# Nanobody designs against a Nocardia DUF2283 domain-containing protein

The starting design was a 119-residue nanobody that lay across the strands and adjoining loops of a DUF2283 domain-containing protein from Nocardia. All structures and changes in binding described here came from computation, not experiment.

Target sequence: MNPDLIDYVTWDDQHNVAYLALRQNTAGPRYAARTLPVQDSTDNEVVAALDFGADGELIGIELLRADSQLSAALKAKARTASETE

Starting nanobody: QLQLVESGGGLVQPGGSLRLSCEASGFISNITPTYWYRQAPGKQRELVAFILRDGNTYYADSVKGRFTISRDNAKNTVYLQMNSLRPEDTAIYYCVTKVLRPGLIQWYWGKGTPVTVSS

Residues are numbered sequentially along each chain, not by an antibody scheme. In CDR3, Trp107 rested on target Thr10, Asp12, Val17, Ala18 and Tyr19, while Lys98 formed salt bridges with target Asp51 and Glu62. CDR1 and CDR2 met the target between its Tyr31 and Pro37. The framework also took part, with Trp109 hydrogen-bonding to target Asp12 and His15, and Gln44 to target Arg65.

Each design was built from and compared with the working design, the best one up to that point.

## p.Thr32Asp

Thr32 in CDR1 had no steady contact with the target. Replacing it with aspartate gave a predicted gain in binding, and the edit was carried forward. Asp32 found no steady partner either, so the contacts did not explain the gain.

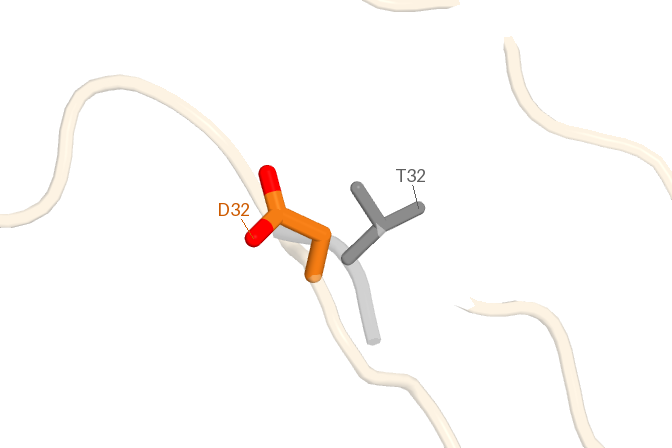
The p.Thr32Asp site, old side chain gray and new one orange; target residues, blue in close-ups, are too distant to appear here. In every panel, a dashed line is a polar contact in that particular model; a bond that most other predictions lack is treated as absent in the text.

## p.Arg53Tyr + p.Leu104Trp

Arg53 in CDR2 lay against target Tyr31, and the backbone of Leu104 in CDR3 hydrogen-bonded to target Tyr8. Making both aromatic was predicted to destabilize the complex greatly.

Tyr53 touched target Ala32 instead. Trp104 kept the backbone bond and spread over target Thr10, Arg79, Ala81 and Thr84, while neighboring Ile105 lost its backbone bond to target Thr10. The bulky indole may have displaced the loop, although either edit could have been responsible.

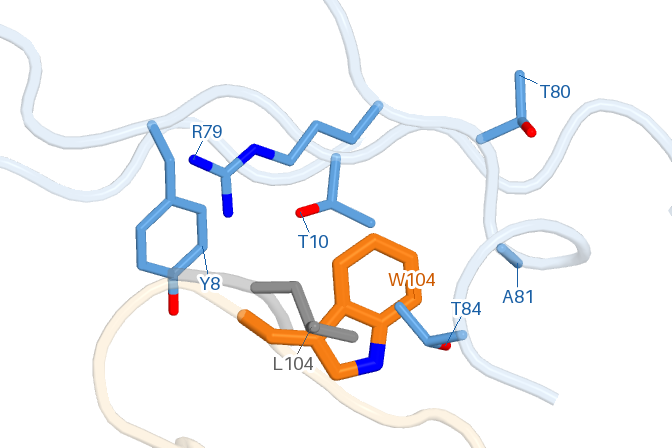
The p.Leu104Trp edit among target Tyr8, Thr10, Arg79, Ala81 and Thr84.

## p.Leu100Gln

Leu100 in CDR3 sat against target Tyr19 and Arg30. Glutamine, similar in size but polar, produced a large predicted loss. It only grazed target Gln24 and the loop from Pro29 to Ala32, and the nanobody shifted, losing backbone bonds to target Thr10 and Arg65. The amide probably gave up nonpolar contact without finding a polar partner in return.

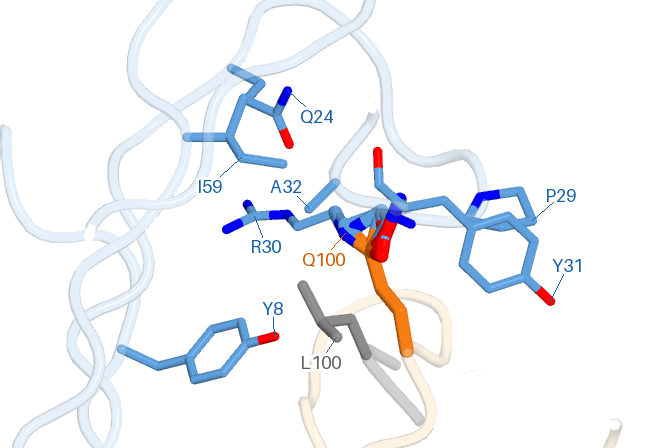
The p.Leu100Gln edit beside target Gln24, Pro29, Arg30, Tyr31 and Ala32.

## p.Tyr58Asp + p.Ile105Val

Tyr58 in CDR2 leaned on target Pro37. Ile105 in CDR3 touched target Thr10 and Tyr19, with a backbone bond to the former. Together the smaller replacements were predicted to stabilize the complex, and both joined the working design.

Asp58 scarcely reached Pro37, while Val105 kept the backbone bond and settled against target Tyr8 and Tyr19. Binder Asn56 gained a hydrogen bond to the backbone of target Ala33. Less bulk may have let the loops seat better, but neither edit was tested alone.

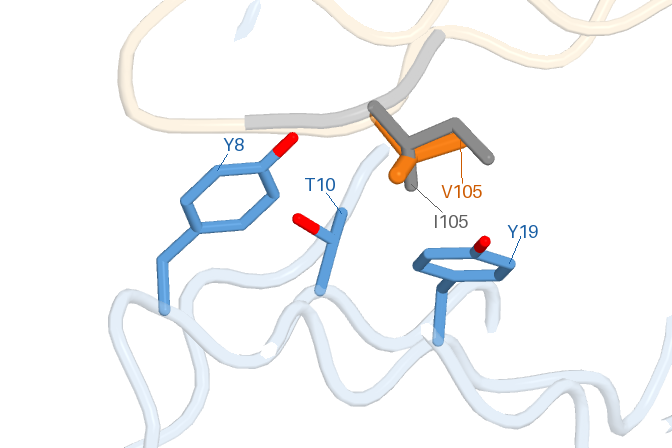
The p.Ile105Val edit with target Tyr8, Thr10 and Tyr19.

## p.Lys98Arg + p.Trp107Tyr

Lys98 touched target Tyr19 and paired with target Asp51 and Glu62. Trp107 covered its patch of target strands and hydrogen-bonded to Glu62. Exchanging them for arginine and tyrosine led to a large predicted loss.

Arg98 retained both salt bridges. Tyr107 still bonded to Glu62 but lay against only that residue and target Val17, and binder Trp109 lost its bond to target Asp12. Reduced coverage by the smaller ring seemed the likelier cause.

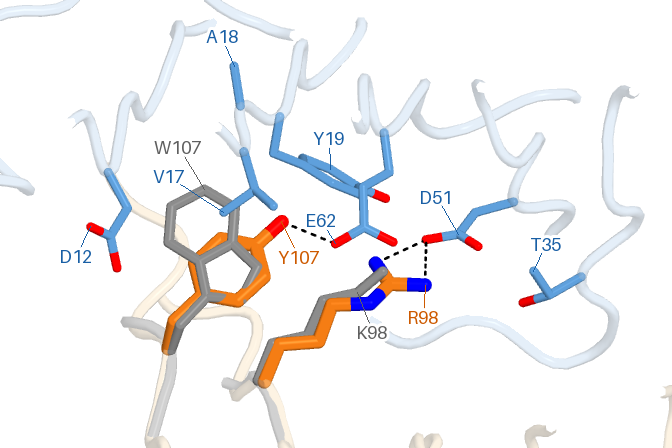
The p.Lys98Arg + p.Trp107Tyr edits with target Asp12, Val17, Tyr19, Asp51 and Glu62.

## p.Leu100Glu

Leu100, still against target Tyr19 and Arg30, was changed to glutamate. Predicted binding stayed about level, and the working design kept leucine. Glu100 formed a salt bridge with Arg30 and hydrogen bonds to its backbone and to target Tyr8. These plausibly repaid the lost nonpolar contact, as neutral glutamine had not.

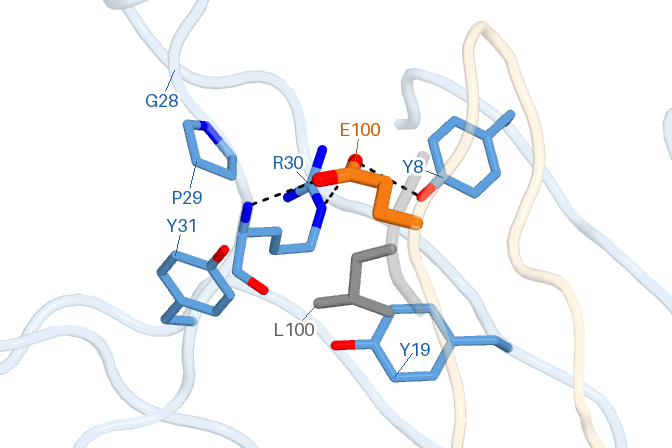
The p.Leu100Glu edit near target Tyr8, Tyr19 and Arg30.

## p.Leu104Phe + p.Trp107Arg

Leu104 now touched target Thr84, while Trp107 spanned the target strands. With phenylalanine and arginine in their places, the complex was predicted to be strongly destabilized.

Phe104 made a backbone bond to target Tyr8. Arg107 formed a salt bridge with target Glu62 but retained only Val17 of the strand patch, and binder Val105 lost its bond to target Thr10. A charge pair was probably a poor substitute for a broad ring, though the phenylalanine may have contributed.

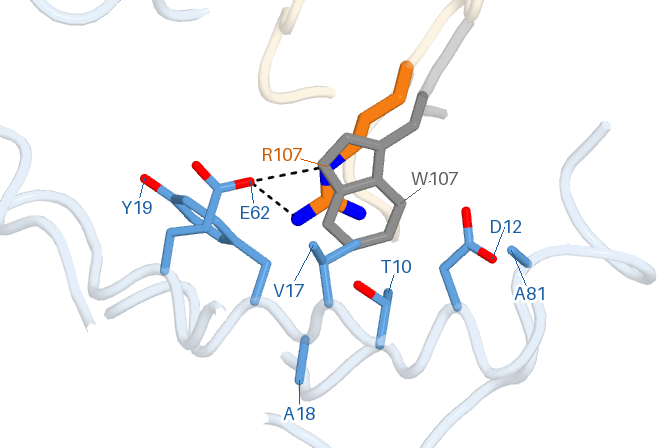
The p.Trp107Arg edit over target Thr10, Asp12, Val17, Tyr19 and Glu62.

## p.Phe50Tyr + p.Leu104Ile

This design added a hydroxyl to Phe50 in CDR2, which rested on target Thr35 and Pro37, and replaced Leu104, beside target Thr84, with isoleucine. A large predicted loss followed.

Tyr50 kept both contacts and added a hydrogen bond to the Thr35 backbone, while Ile104 moved to target Thr10. These contacts offered no clear explanation. Burying the hydroxyl or adding a branch next to the loop backbone might have been costly.

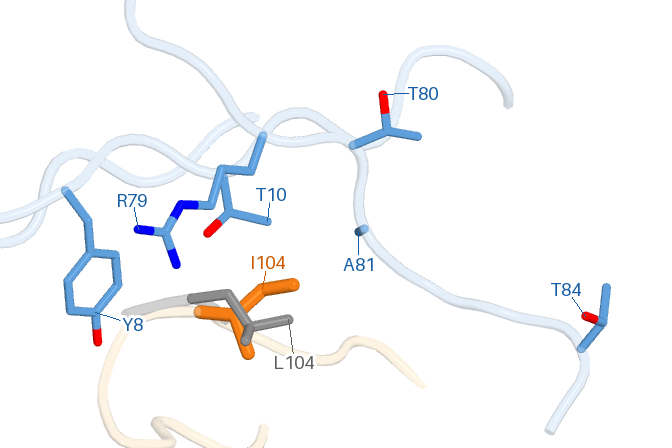
The p.Leu104Ile edit with target Tyr8, Thr10, Arg79 and Thr84.

## p.Phe50Lys

Here only Phe50 changed, its ring on target Thr35 and Pro37 giving way to lysine. The predicted loss was large. The complex could not be modelled reliably, leaving the new contacts unknown. A flexible, charged side chain presumably suited this patch less well than a flat, nonpolar ring.

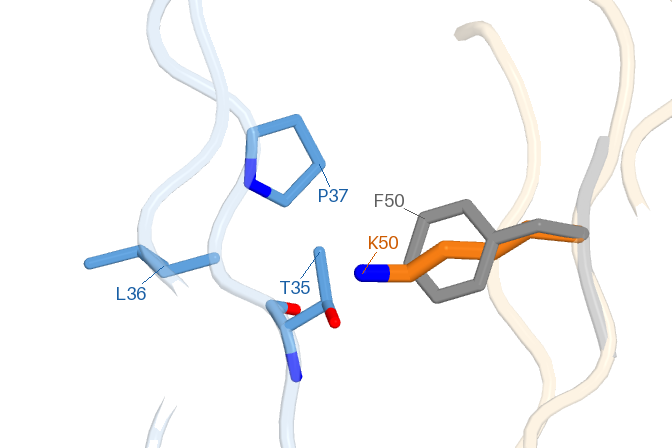
The p.Phe50Lys variant laid onto the earlier design's pose, beside target Thr35, Leu36 and Pro37.

## p.Pro33Lys + p.Leu100Ile

Pro33 in CDR1 had no steady contact in the working design, and Leu100 lay against target Tyr19 and Arg30. Substituting lysine and isoleucine brought a predicted gain, and both edits were kept.

Lys33 hydrogen-bonded to target Thr35 and formed salt bridges with target Asp51 and Glu62. Ile100 turned to target Pro29 and Tyr31, and binder Asn30 and Asp32 also closed onto that tyrosine. A second positive charge at the acidic pair was a plausible reason, but its effect could not be separated from that of the isoleucine.

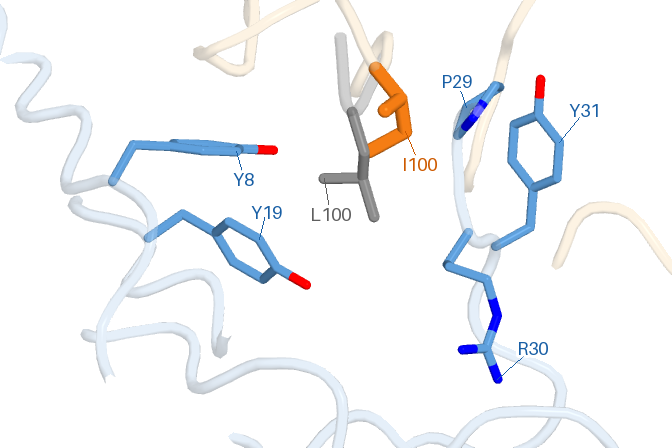
The p.Leu100Ile edit with target Tyr19, Pro29, Arg30 and Tyr31.

## p.Gly103Trp

Gly103 in CDR3, which only brushed target Tyr8, became tryptophan. Predicted binding hardly moved, and the edit was not retained. The indole merely skimmed target Tyr8 and Arg79, suggesting that it remained mostly in solvent.

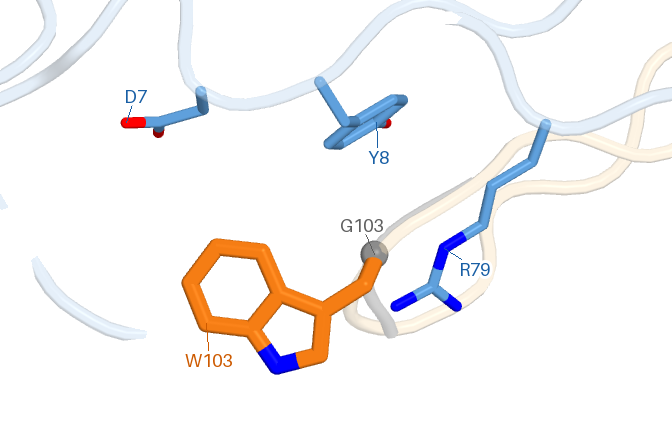
The p.Gly103Trp edit near target Asp7, Tyr8 and Arg79.

## p.Ile31Val

Ile31 in CDR1 made only glancing contact with target Tyr31. Shortening it to valine had no appreciable predicted effect, so isoleucine stayed. Val31 was equally peripheral, and the missing methyl group had probably contributed little.

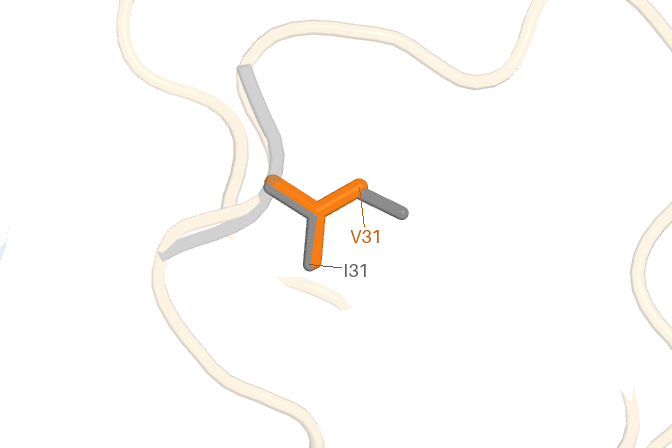
The p.Ile31Val site, with no target residue near enough to draw.

## p.Lys98Arg + p.Gln106Val

Lys98 still engaged target Tyr19, Asp51 and Glu62, whereas Gln106 in CDR3 had no steady partner. Arginine and valine left predicted binding about the same and were not adopted.

Arg98 reproduced the lysine's contacts and Val106 made none that persisted, while binder Lys33 lost its bridge to target Glu62. Either positive residue apparently served at position 98, which pointed to p.Trp107Tyr as the main cost in the earlier pairing.

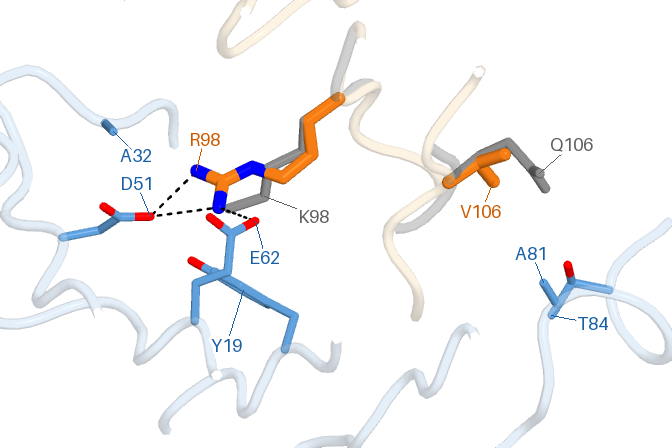
The p.Lys98Arg + p.Gln106Val edits with target Tyr19, Asp51, Glu62 and Thr84.

## p.Arg53Trp + p.Trp107Tyr

Arg53, against target Tyr31, became tryptophan, and Trp107, across the target strands, became tyrosine. This combination was predicted to destabilize the complex.

Trp53 held on to Tyr31 and added a hydrogen bond to the backbone of target Ala32. Tyr107 again reached only target Val17 and Glu62, and binder Lys98 lost its bridge to Glu62. The smaller footprint at position 107 was again the probable cause, although the design did not isolate it.

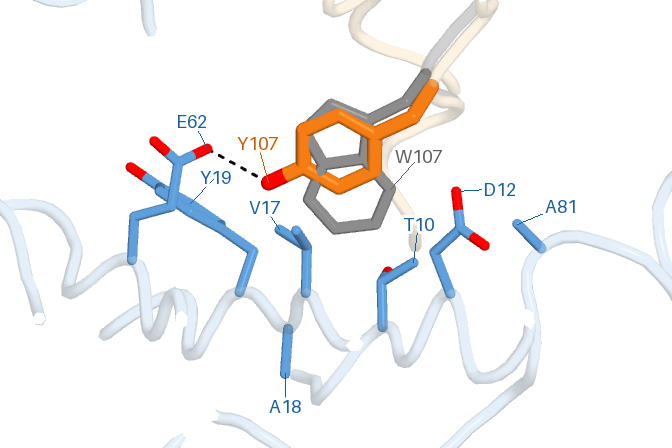
The p.Trp107Tyr edit over target Thr10, Val17, Tyr19 and Glu62.

## p.Trp107Gln

Trp107, lying on target Thr10, Asp12, Val17, Ala18 and Tyr19, was replaced by glutamine with no accompanying edit. The result was a large predicted loss. Gln107 hydrogen-bonded to target Glu62 but left the strand patch uncovered. Every replacement at this position had engaged Glu62, so the tryptophan's value likely lay in its broad surface.

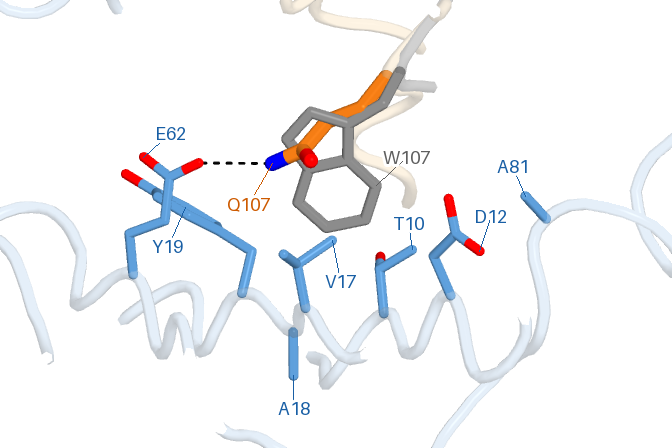
The p.Trp107Gln edit with target Thr10, Asp12, Val17, Ala18, Tyr19 and Glu62.

## p.Asp58Ser + p.Leu104Met

Asp58 sat at the fringe of target Thr35 and Pro37, and Leu104 now leaned on target Arg79. Serine and methionine gave neither a clear predicted gain nor a loss, and the working design stood. Ser58 remained marginal, while Met104 reached target Arg79 and Thr84. The negative charge at position 58 therefore seemed dispensable.

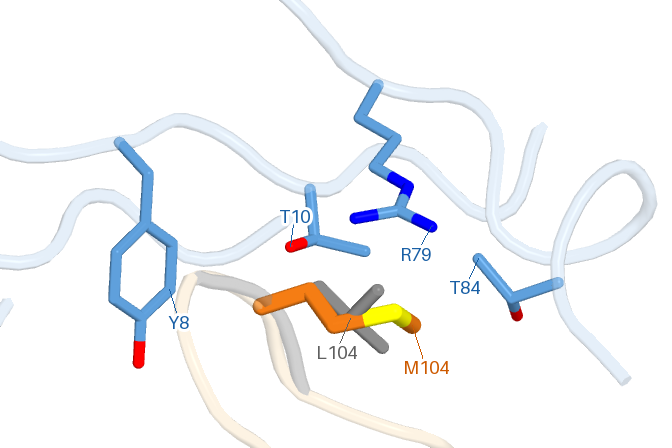
The p.Leu104Met edit beside target Tyr8, Thr10, Arg79 and Thr84.

## p.Gly103Tyr + p.Leu104Glu

Gly103, just within reach of target Tyr8, became tyrosine, and Leu104, on target Arg79, became glutamate. Predicted binding was essentially unchanged, and neither edit was kept. Tyr103 gained no firm contact, while Glu104 left Arg79 and lay near the like-charged target Glu85. Solvent exposure at this edge may have softened the repulsion.

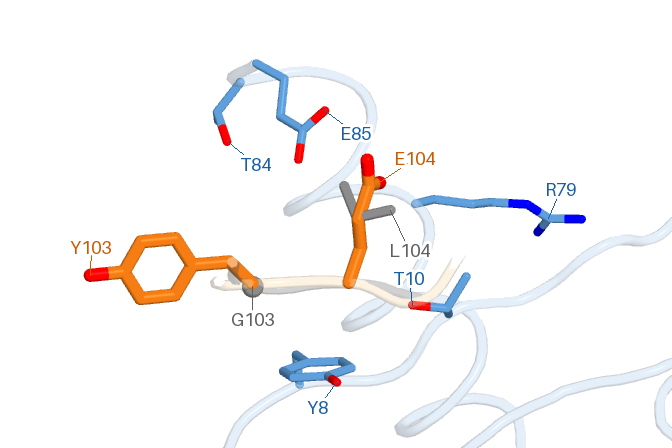
The p.Gly103Tyr + p.Leu104Glu edits near target Tyr8, Arg79 and Glu85.

## The final design and what the target favored

The best design carried p.Thr32Asp + p.Pro33Lys + p.Tyr58Asp + p.Leu100Ile + p.Ile105Val. It showed a large predicted gain over the start, and its interface was modelled with confidence.

Final nanobody: QLQLVESGGGLVQPGGSLRLSCEASGFISNIDKTYWYRQAPGKQRELVAFILRDGNTDYADSVKGRFTISRDNAKNTVYLQMNSLRPEDTAIYYCVTKVIRPGLVQWYWGKGTPVTVSS

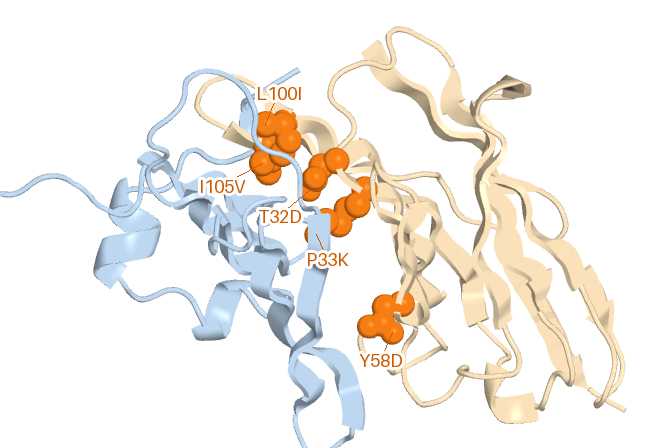
The final complex, target pale blue and binder pale orange, with side chains that differ from the start as orange spheres.

The predictions favored two aromatic anchors on the binder: Trp107 across the target strands around Val17 and Tyr19, and Phe50 on target Thr35 and Pro37. They also favored positive charge facing target Asp51 and Glu62, supplied by lysine or arginine at position 98 and by Lys33. Branched nonpolar residues suited CDR3, with Ile100 against target Pro29 and Tyr31, and Val105 against target Tyr8 and Tyr19. The support for Lys33, Ile100 and Val105 came only from paired edits, whereas Asp32 helped on its own.

Binder positions 31 and 103 tolerated the changes tried, and either small polar residue served at 58. Position 104 accepted methionine or glutamate, while aromatic residues and isoleucine there appeared only in losing pairs, as did aromatics at 53 and tyrosine at 50. The predictions argued most clearly against trading either aromatic anchor for a polar or charged side chain, and against placing a polar group at position 100 without partners to satisfy it.